Side-chain swaps in a minibinder for a Mesorhizobium protein

The binder covers a helical face of its target, the dATP/dGTP diphosphohydrolase N-terminal domain-containing protein from Mesorhizobium. Leucines and tryptophans lie among charged side chains on this face, and neighboring loops add arginines, prolines and an acidic stretch.

Target sequence: MPEFTIETTYRLPVFRHATYSADTPEAACRLAVEDKDWSGQREDYESSGETYVTGIWEGADAAYRGQAIGVPRHFGEAVQRKAAHLELMLGLLKIMVGDAKARRATAPEWLAKSEWAIALGEAILDSARGPDEPAADGGDPDARDH

Starting binder: SKFNMPPALGKFIYALGSSDDKDEVLESFAKYLDAFKRDIEENADDMSDYELELMKRELANGQFFLESVQKYVKELNQ

Predicted complex (target, then binder):
């Protein structure tokens, strides 16, 4: 049975408390964001993000030493997949609302693009393979029971 | 690969819906697709079968989006 070395990652929030003198709370926030001194930082393990895959290599103990294998999209960070999809859905929604206000008929091509975007969004929410991802068994794209 | 079509499509389609200069948005995305295609051609031998097929599918989808948008923008200008 072949072996694979997998790199997995999760985000660990790091926070600090610092006091600033400023005329408004907004000005204090700007000072805080620009402050590069993280010497008093603390970790928030309770708010750690999901685990996701960031690297795959063939072989034992092979990280950064062997041939890298592409990470399937659906093992990527769910928050980033969702964020990217929000822009797509918002853009499509703006186009469709604009067409509706102008009483333009929806072209079949836009319907197909919208159906694809819905399918991708549903896959992301299910942490599932997106419509453009190749099937793992190389045969039937509907072979979900395997 | 540093190319990732879903976020790129999101940025493209959102910019299209938001911009007064839709031709500039189209040109920018066409340049991105050209770079994406070159990356596949230059690195195909170093990609796994999965990654190569994924990249080709993503490129094809991006090209179809560009064509659909070009047609749409042409119709808006009429």
């Amino acid at each position: 049975m072949p072996e694979f070395t997998i790199e997995t990652t999760y985000r660990l929030p790091v926070f600090r408390h610092a006091t600033y003198s400023a005329d408004t709370p907004e000005a204090a926030c700007r000072l805080a964001v620009e402050d590069k001194d993280w010497s008093g930082q603390r970790e928030d393990y309770e708010s750690s993000g999901e685990t996701y895959v960031t690297g795959i290599w063939e072989g034992a103990d092979a990280a950064y030493r062997g041939q890298a294998i592409g990470v399937p999209r659906h093992f990527g960070e769910a928050v980033q997949r969702k964020a990217a999809h929000l822009e797509l859905m918002l853009g499509l929604l703006k186009i469709m609302v604009g067409d509706a206000k102008a009483r333009r008929a929806t072209a079949p091509e836009w319907l197909a693009k919208s159906e694809w975007a819905i399918a991708l969004g549903e896959a992301i929410l299910d942490s599932a393979r997106g419509p453009d991802e190749p099937a793992a068994d190389g045969g039937d794209p509907d072979a979900r029971d395997h | 690969s540093k190319f990732n079509m879903p976020p790129a499509l999101g940025k493209f389609i959102y910019a299209l819906g938001s911009s007064d200069d839709k031709d500039e948005v189209l040109e920018s995305f066409a340049k991105y697709l050209d770079a994406f295609k070159r990356d596949i051609e230059e690195n195909a031998d170093d990609m796994s079968d999965y990654e190569l097929e994924l990249m080709k599918r993503e490129l094809a989808n991006g090209q179809f989006f560009l064509e659909s948008v070009q047609k749409y923008v042409k119709e808006l200008n009429q």

The 78-residue binder meets this surface mainly through helices 1 and 3. All structures and binding changes here are computed, and none is measured in the lab. Each step makes its swaps in the baseline, the best binder up to that point.

Step 1 puts arginine in place of Tyr72, a helix 3 residue that lies against target Ile95 and Trp110 and hydrogen-bonds to Asp99. Built into the baseline, the swap is predicted to tighten binding greatly, and it is carried forward. Arg72 still touches Trp110 and forms a salt bridge with Asp99. That pairing probably outweighs both the nearby positive charge of target Arg104 and a lost hydrogen bond from binder Ser18 to target Lys94.

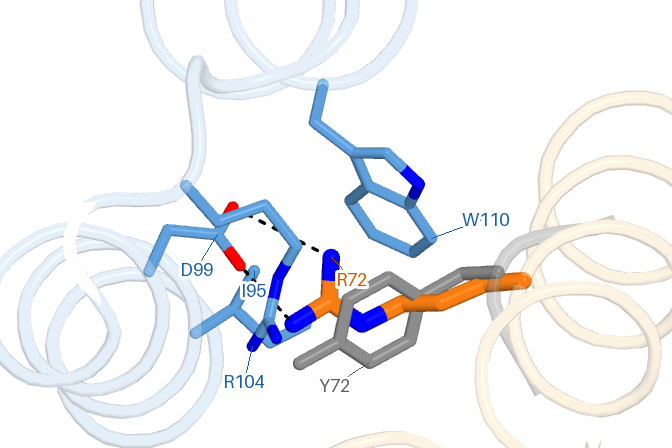
Arginine (orange) in place of Tyr72 (gray), with target Ile95, Asp99, Arg104 and Trp110 in blue. In every panel, a dashed line is a polar contact in that particular model; only those that persist from model to model count as bonds in the text.

Step 2 puts leucine in place of Phe3, in the opening loop, and lysine in place of Asp46, on helix 2. The old residues make backbone hydrogen bonds to target Arg73 and Gln67, respectively. Relative to the baseline, the pair seems to favor the modelled complex, and both swaps are kept. Leu3 has no lasting contact, while Lys46 rests on Gln67 and the binder's Ser18 bond returns. Neither swap can be credited alone.

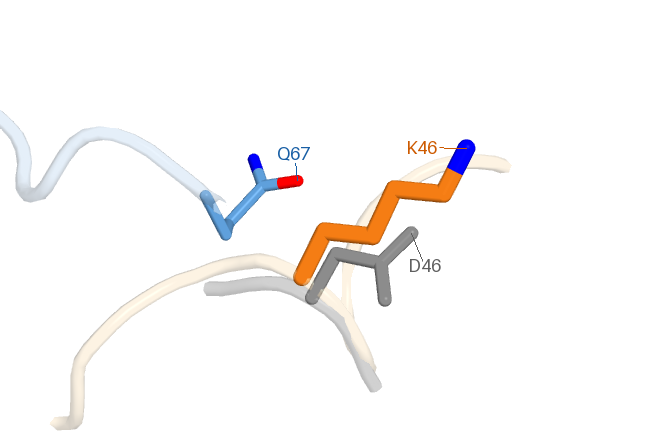
Lysine in place of Asp46, beside target Gln67.

Step 3 tries tyrosine in place of Phe65 and glutamine in place of Val69. Both helix 3 residues touch target Trp110, and Phe65 also meets Lys113 and Trp116. Predicted affinity worsens. Those contacts persist and Tyr65 hydrogen-bonds to the Lys113 backbone, but binder Ser68 and Arg72 leave Trp110. Burying polar groups beside the tryptophans may cost more than the bond repays.

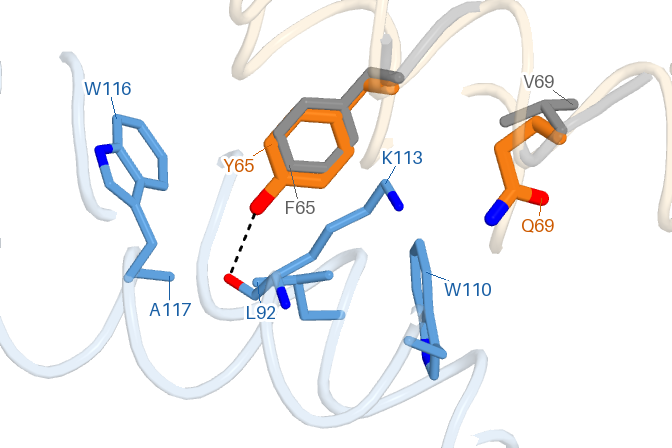
Tyrosine and glutamine in place of Phe65 and Val69, with target Trp110, Lys113 and Trp116.

Step 4 places tyrosine at Leu54 and asparagine at Ser68, both on helix 3. Leu54 sits against target Arg73, Glu133 and Pro134, while Ser68 touches Trp110 and hydrogen-bonds to Lys113. The variant's computed affinity decreases. Tyr54 adds target Asp132, but Asn68 trades the serine's partners for Glu109. Either the bulkier ring or that trade could be responsible.

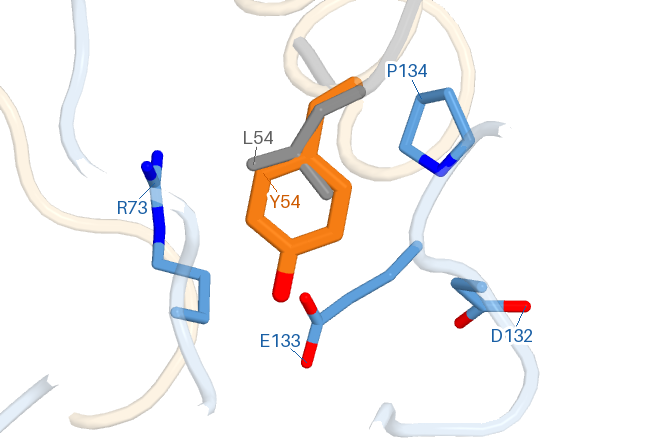
Tyrosine in place of Leu54, with target Arg73 and Asp132 through Pro134.

Step 5 puts alanine in place of Pro6, which touches target Arg73, and serine in place of Gly10, which grazes Glu87 and Leu88. As a result of these helix 1 swaps, predicted affinity is lost. Ser10 touches Leu88 and bonds to the backbone of target Ala84, but Ala6 finds no regular partner and binder Pro7 leaves Ala84. A side chain at position 10 may disturb how the helix sits.

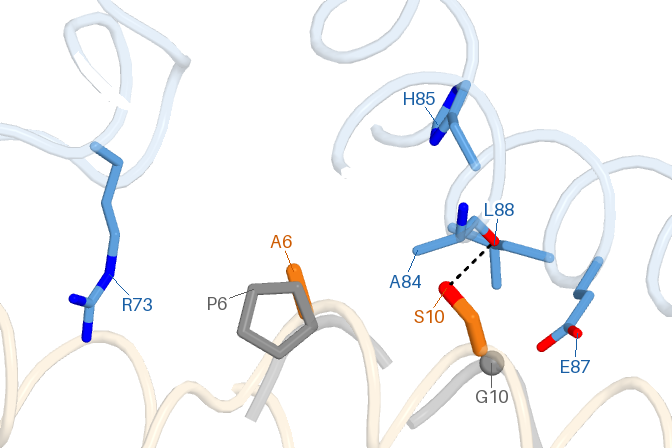
Alanine and serine in place of Pro6 and Gly10, with target Arg73, Ala84 and Leu88.

Step 6 pairs histidine in place of Lys11, a helix 1 residue that just reaches target Glu87, with tyrosine in place of Leu54, beside target Arg73, Glu133 and Pro134. Where these swaps are made, modelled affinity slips. His11 stays marginal, and Tyr54 gains a hydrogen bond to Arg73. Its presence in two weaker variants suggests that the ring fits poorly, though neither isolates it.

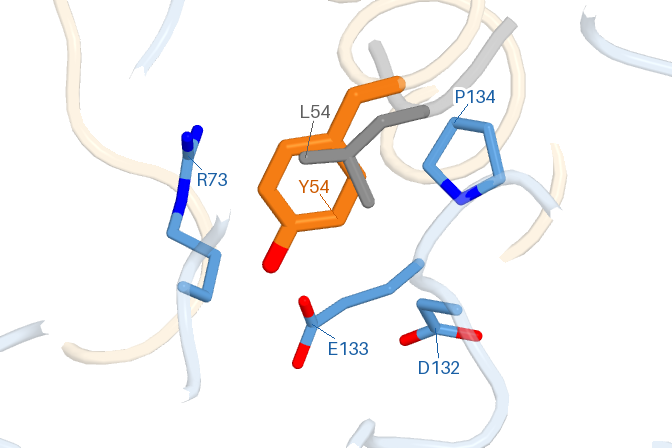
Tyrosine in place of Leu54, among target Arg73, Asp132, Glu133 and Pro134.

Step 7 puts phenylalanine in place of Leu3, which lacks a steady partner, and serine in place of Phe64, which leans from helix 3 onto target Lys113. Introduced into the baseline, the swaps tighten predicted binding, and both are carried forward. Phe3 regains its backbone bond to target Arg73, binder Asn4 settles against that arginine, and Ser64 hydrogen-bonds to Lys113. A better seated loop or a smaller, polar neighbor for the lysine could explain the gain.

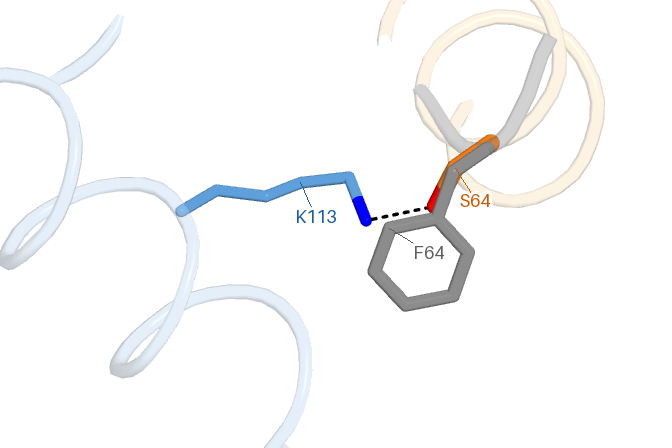
Serine in place of Phe64, beside target Lys113.

Step 8 tries phenylalanine in place of Leu9, which rests on target Trp116, and glutamate in place of Gly10, close to Glu87 and Leu88. Against the baseline, the pair seems to strongly disfavor the modelled complex. Phe9 shifts to Leu88, Glu10 meets target Ala84 and Leu88, and the binder's opening loop lets go of Arg73. Crowding under helix 1 is a likely cause, perhaps with repulsion between Glu10 and Glu87.

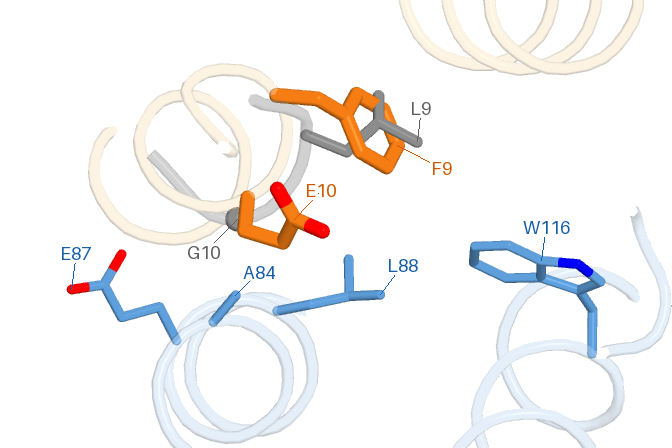
Phenylalanine and glutamate in place of Leu9 and Gly10, with target Ala84, Glu87, Leu88 and Trp116.

Step 9 puts leucine in place of both Asn61, which touches target Trp116 from helix 3, and Arg72, the partner of Asp99 and Trp110. Expected affinity worsens. Leu61 keeps its contact, but Leu72 only brushes Trp110, and binder Leu76 leaves target Arg104. The missing salt bridge is a plausible cause, although Leu61 may contribute.

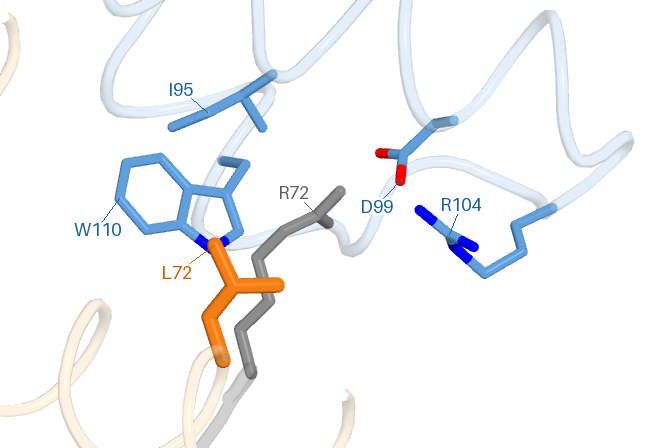
Leucine in place of Arg72, with target Ile95, Asp99, Arg104 and Trp110.

Step 10 puts methionine in place of Tyr50 and tyrosine in place of Met55, both on helix 3. Tyr50 lies against target Pro72 and Pro134 and hydrogen-bonds to Glu133, whereas Met55 hardly reaches Arg73. The variant's predicted affinity is about maintained, so the baseline stands. Met50 lies along target Pro134, Ala135 and Ala136, perhaps making up for the ring, and Tyr55 remains peripheral.

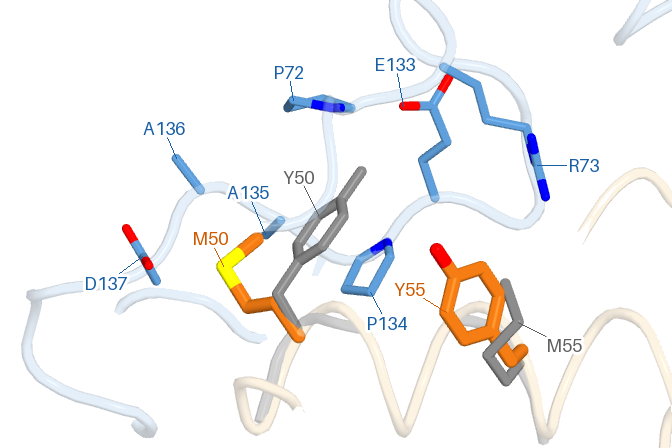
Methionine and tyrosine in place of Tyr50 and Met55, with target Pro72, Arg73 and Glu133 through Asp137.

Step 11 tries asparagine in place of Pro6, now against target Leu120, and glycine in place of Leu54, which spans target Arg73 and Asp132 through Pro134. As a result, computed affinity is neither clearly gained nor lost, and neither swap is kept. Asn6 holds Leu120, while Gly54 gives up most of the leucine's contacts. These may be dispensable, or offset as binder Ile13 meets target Leu88 and Leu92.

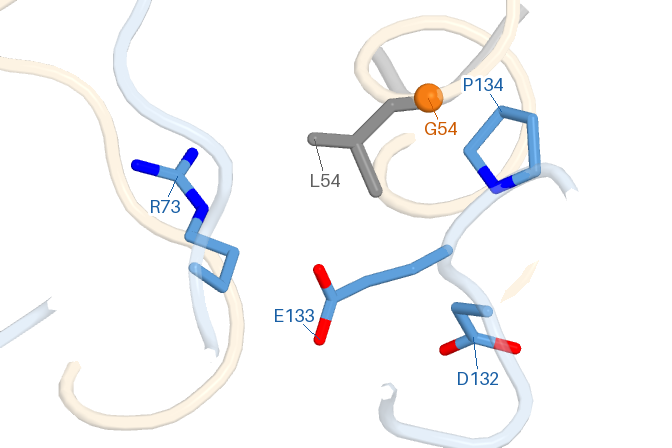
Glycine in place of Leu54, with target Arg73 and Asp132 through Pro134.

Step 12 puts threonine in place of Ser64, which hydrogen-bonds to target Lys113. Where this swap is made, predicted affinity is preserved, and the baseline keeps serine. Thr64 scarcely contacts the lysine, so the bond appears to matter little. Any benefit at this position in step 7 may come from removing the phenyl ring.

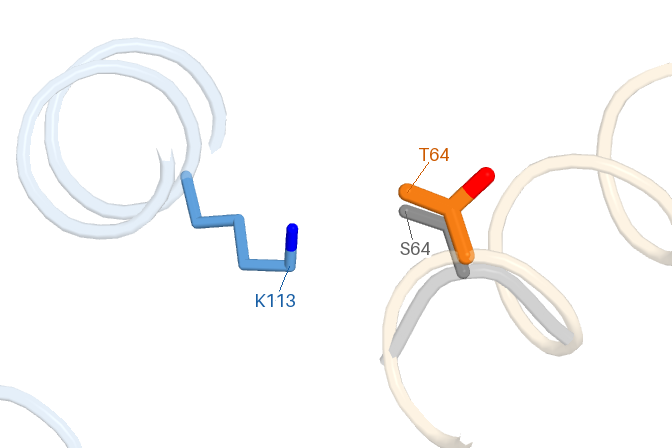
Threonine in place of Ser64, beside target Lys113.

Step 13 puts aspartate in place of Asn4, a loop residue hydrogen-bonded to target Arg73, and leucine in place of Arg57, which meets target Asp132 and Pro134 from helix 3. Built into the baseline, the pair preserves modelled binding and is not adopted. Leu57 touches Asp132 and Glu133, while the opening loop loses its bonds to Arg73. Binder Pro6 moves against that arginine, possibly compensating.

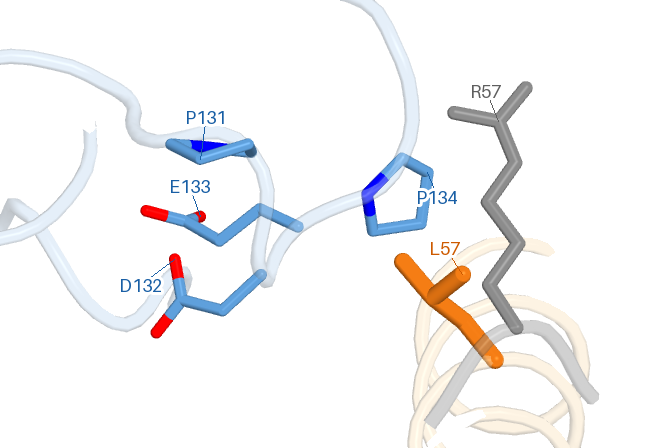
Leucine in place of Arg57, with target Pro131 through Pro134.

Step 14 tries tryptophan in place of Phe65, among target Trp110, Lys113 and Trp116, and tyrosine in place of Arg72, salt-bridged to Asp99. Relative to the baseline, predicted complex formation seems unaffected, and neither swap is kept. Trp65 additionally reaches target Leu92, and Tyr72 resumes its starting contacts. Since tyrosine ranks far below arginine in step 1, the larger ring at 65 may be making up the difference.

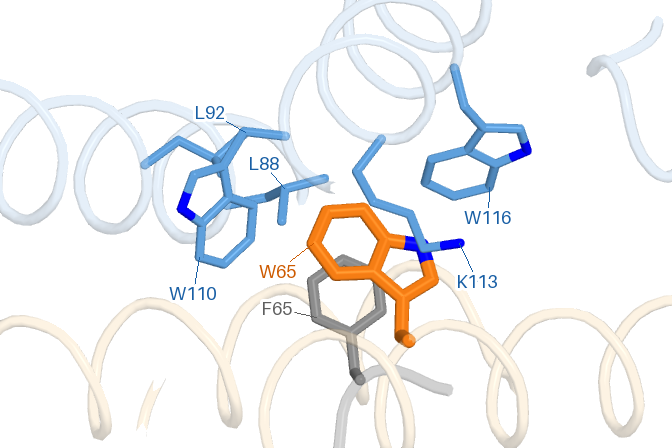
Tryptophan in place of Phe65, with target Leu92, Trp110, Lys113 and Trp116.

Step 15 puts tyrosine in place of Phe3, whose backbone bonds to target Arg73, and proline in place of Leu9, against target Trp116. Computed affinity worsens. Neither new residue holds a contact, and binder Asn4 also leaves Arg73. Proline removes a hydrophobic contact and may distort helix 1, though the tyrosine's share is unknown.

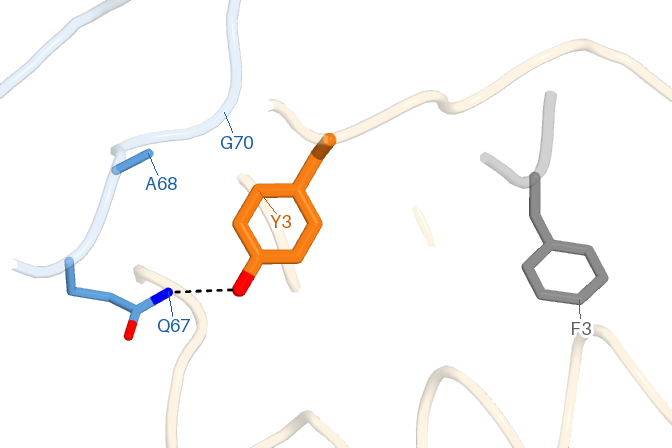
Tyrosine in place of Phe3, with the old binder overlaid on the new pose, near target Gln67, Ala68 and Gly70.

Step 16 puts valine in place of Leu54, beside target Arg73 and Asp132 through Pro134, and leucine in place of Phe65, against Trp110, Lys113 and Trp116. The variant's predicted affinity decreases sharply. Val54 retains only Arg73, and binder Leu65 and Asn61 both miss Trp116. Because even glycine is tolerated at 54 in step 11, losing the aromatic ring is the likelier cause.

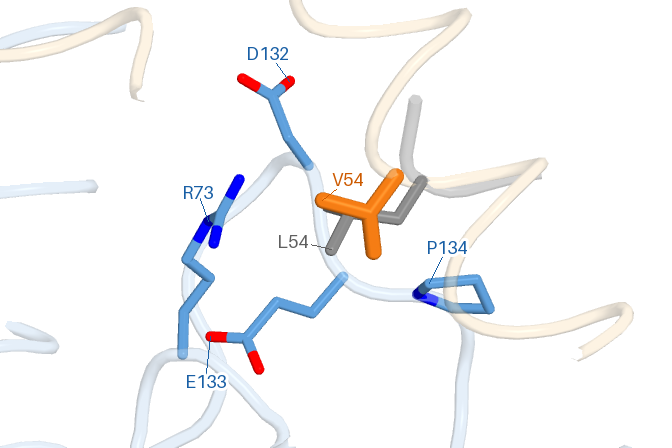
Valine in place of Leu54, with target Arg73 and Asp132 through Pro134.

Step 17 tries asparagine in place of Gly10, near target Glu87 and Leu88, and threonine in place of Leu76, which touches target Arg104 from the end of helix 3. As a result, modelled affinity is lost. Asn10 touches Leu88 and bonds to the target's Ala84 backbone, but Thr76 has no stable partner and the opening loop releases Arg73. This again suggests little room at position 10, though the leucine's loss may also count.

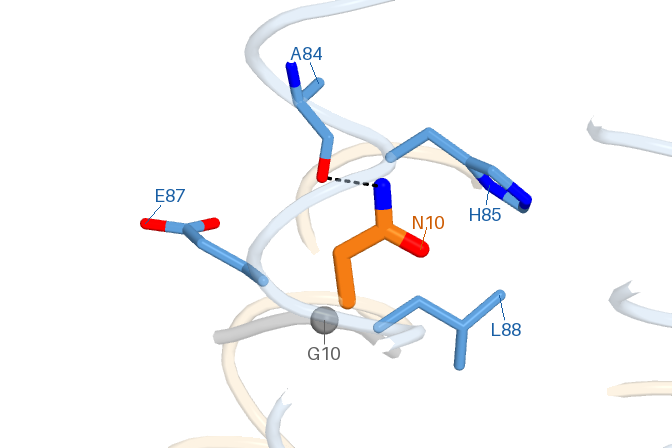
Asparagine in place of Gly10, with target Ala84, His85, Glu87 and Leu88.

Step 18 puts arginine in place of Asn61 and alanine in place of Val69, which touch target Trp116 and Trp110, respectively. With these swaps made, expected affinity is preserved, and the baseline stands. Both contacts survive, and Arg61 adds a salt bridge to target Asp132. The bridge may be worth little, or the smaller alanine may cancel its benefit.

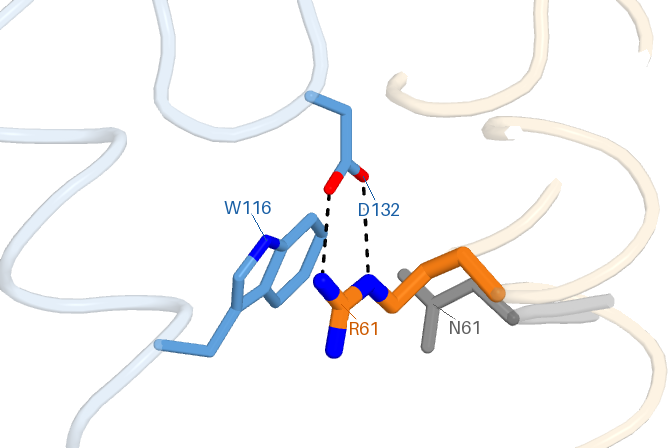
Arginine in place of Asn61, with target Trp116 and Asp132.

The best design overall comes from step 7 and differs from the start by Lys46, Ser64 and Arg72. It is predicted to bind far better than the start, with a confidently modelled interface.

Final binder: SKFNMPPALGKFIYALGSSDDKDEVLESFAKYLDAFKRDIEENADKMSDYELELMKRELANGQSFLESVQKRVKELNQ

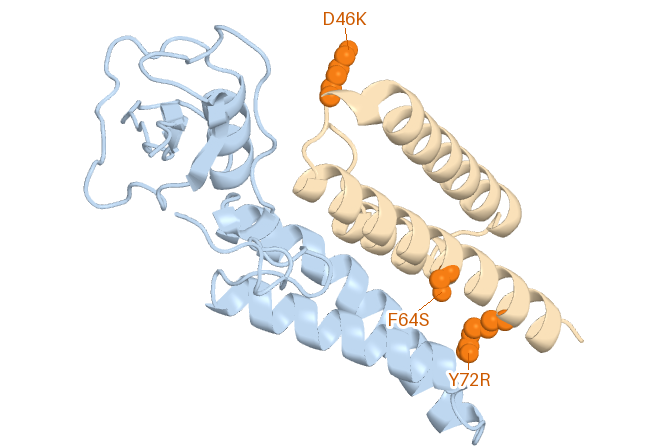
The whole final complex, with the target pale blue, the binder pale orange and side chains that differ from the start as orange spheres.

The predictions favor arginine at binder position 72, opposite target Asp99, the only gain traced to a single swap. They also favor a large, mostly nonpolar aromatic at 65, phenylalanine or possibly tryptophan, reaching target Trp110 and Trp116. On helix 1 they favor Leu9 against Trp116 and glycine at 10. Around this core, the best model has binder Phe3, Asn4 and Glu58 engaging target Arg73, binder Ser68 and Lys71 engaging target Glu109, and binder Leu76 against target Arg104. Positions 4, 50, 55 and 57 appear more forgiving, and either serine or threonine suits 64.

The evidence on what to avoid comes from paired swaps and is less certain. The predictions lean against any side chain at 10, proline or phenylalanine at 9, tyrosine at 54, leucine at 65 or 72, and added polar groups at 65 and 69 together. Several weaker variants gain hydrogen bonds, so the predictions favor keeping the fit around the target's tryptophans and under helix 1 over adding polar contacts there.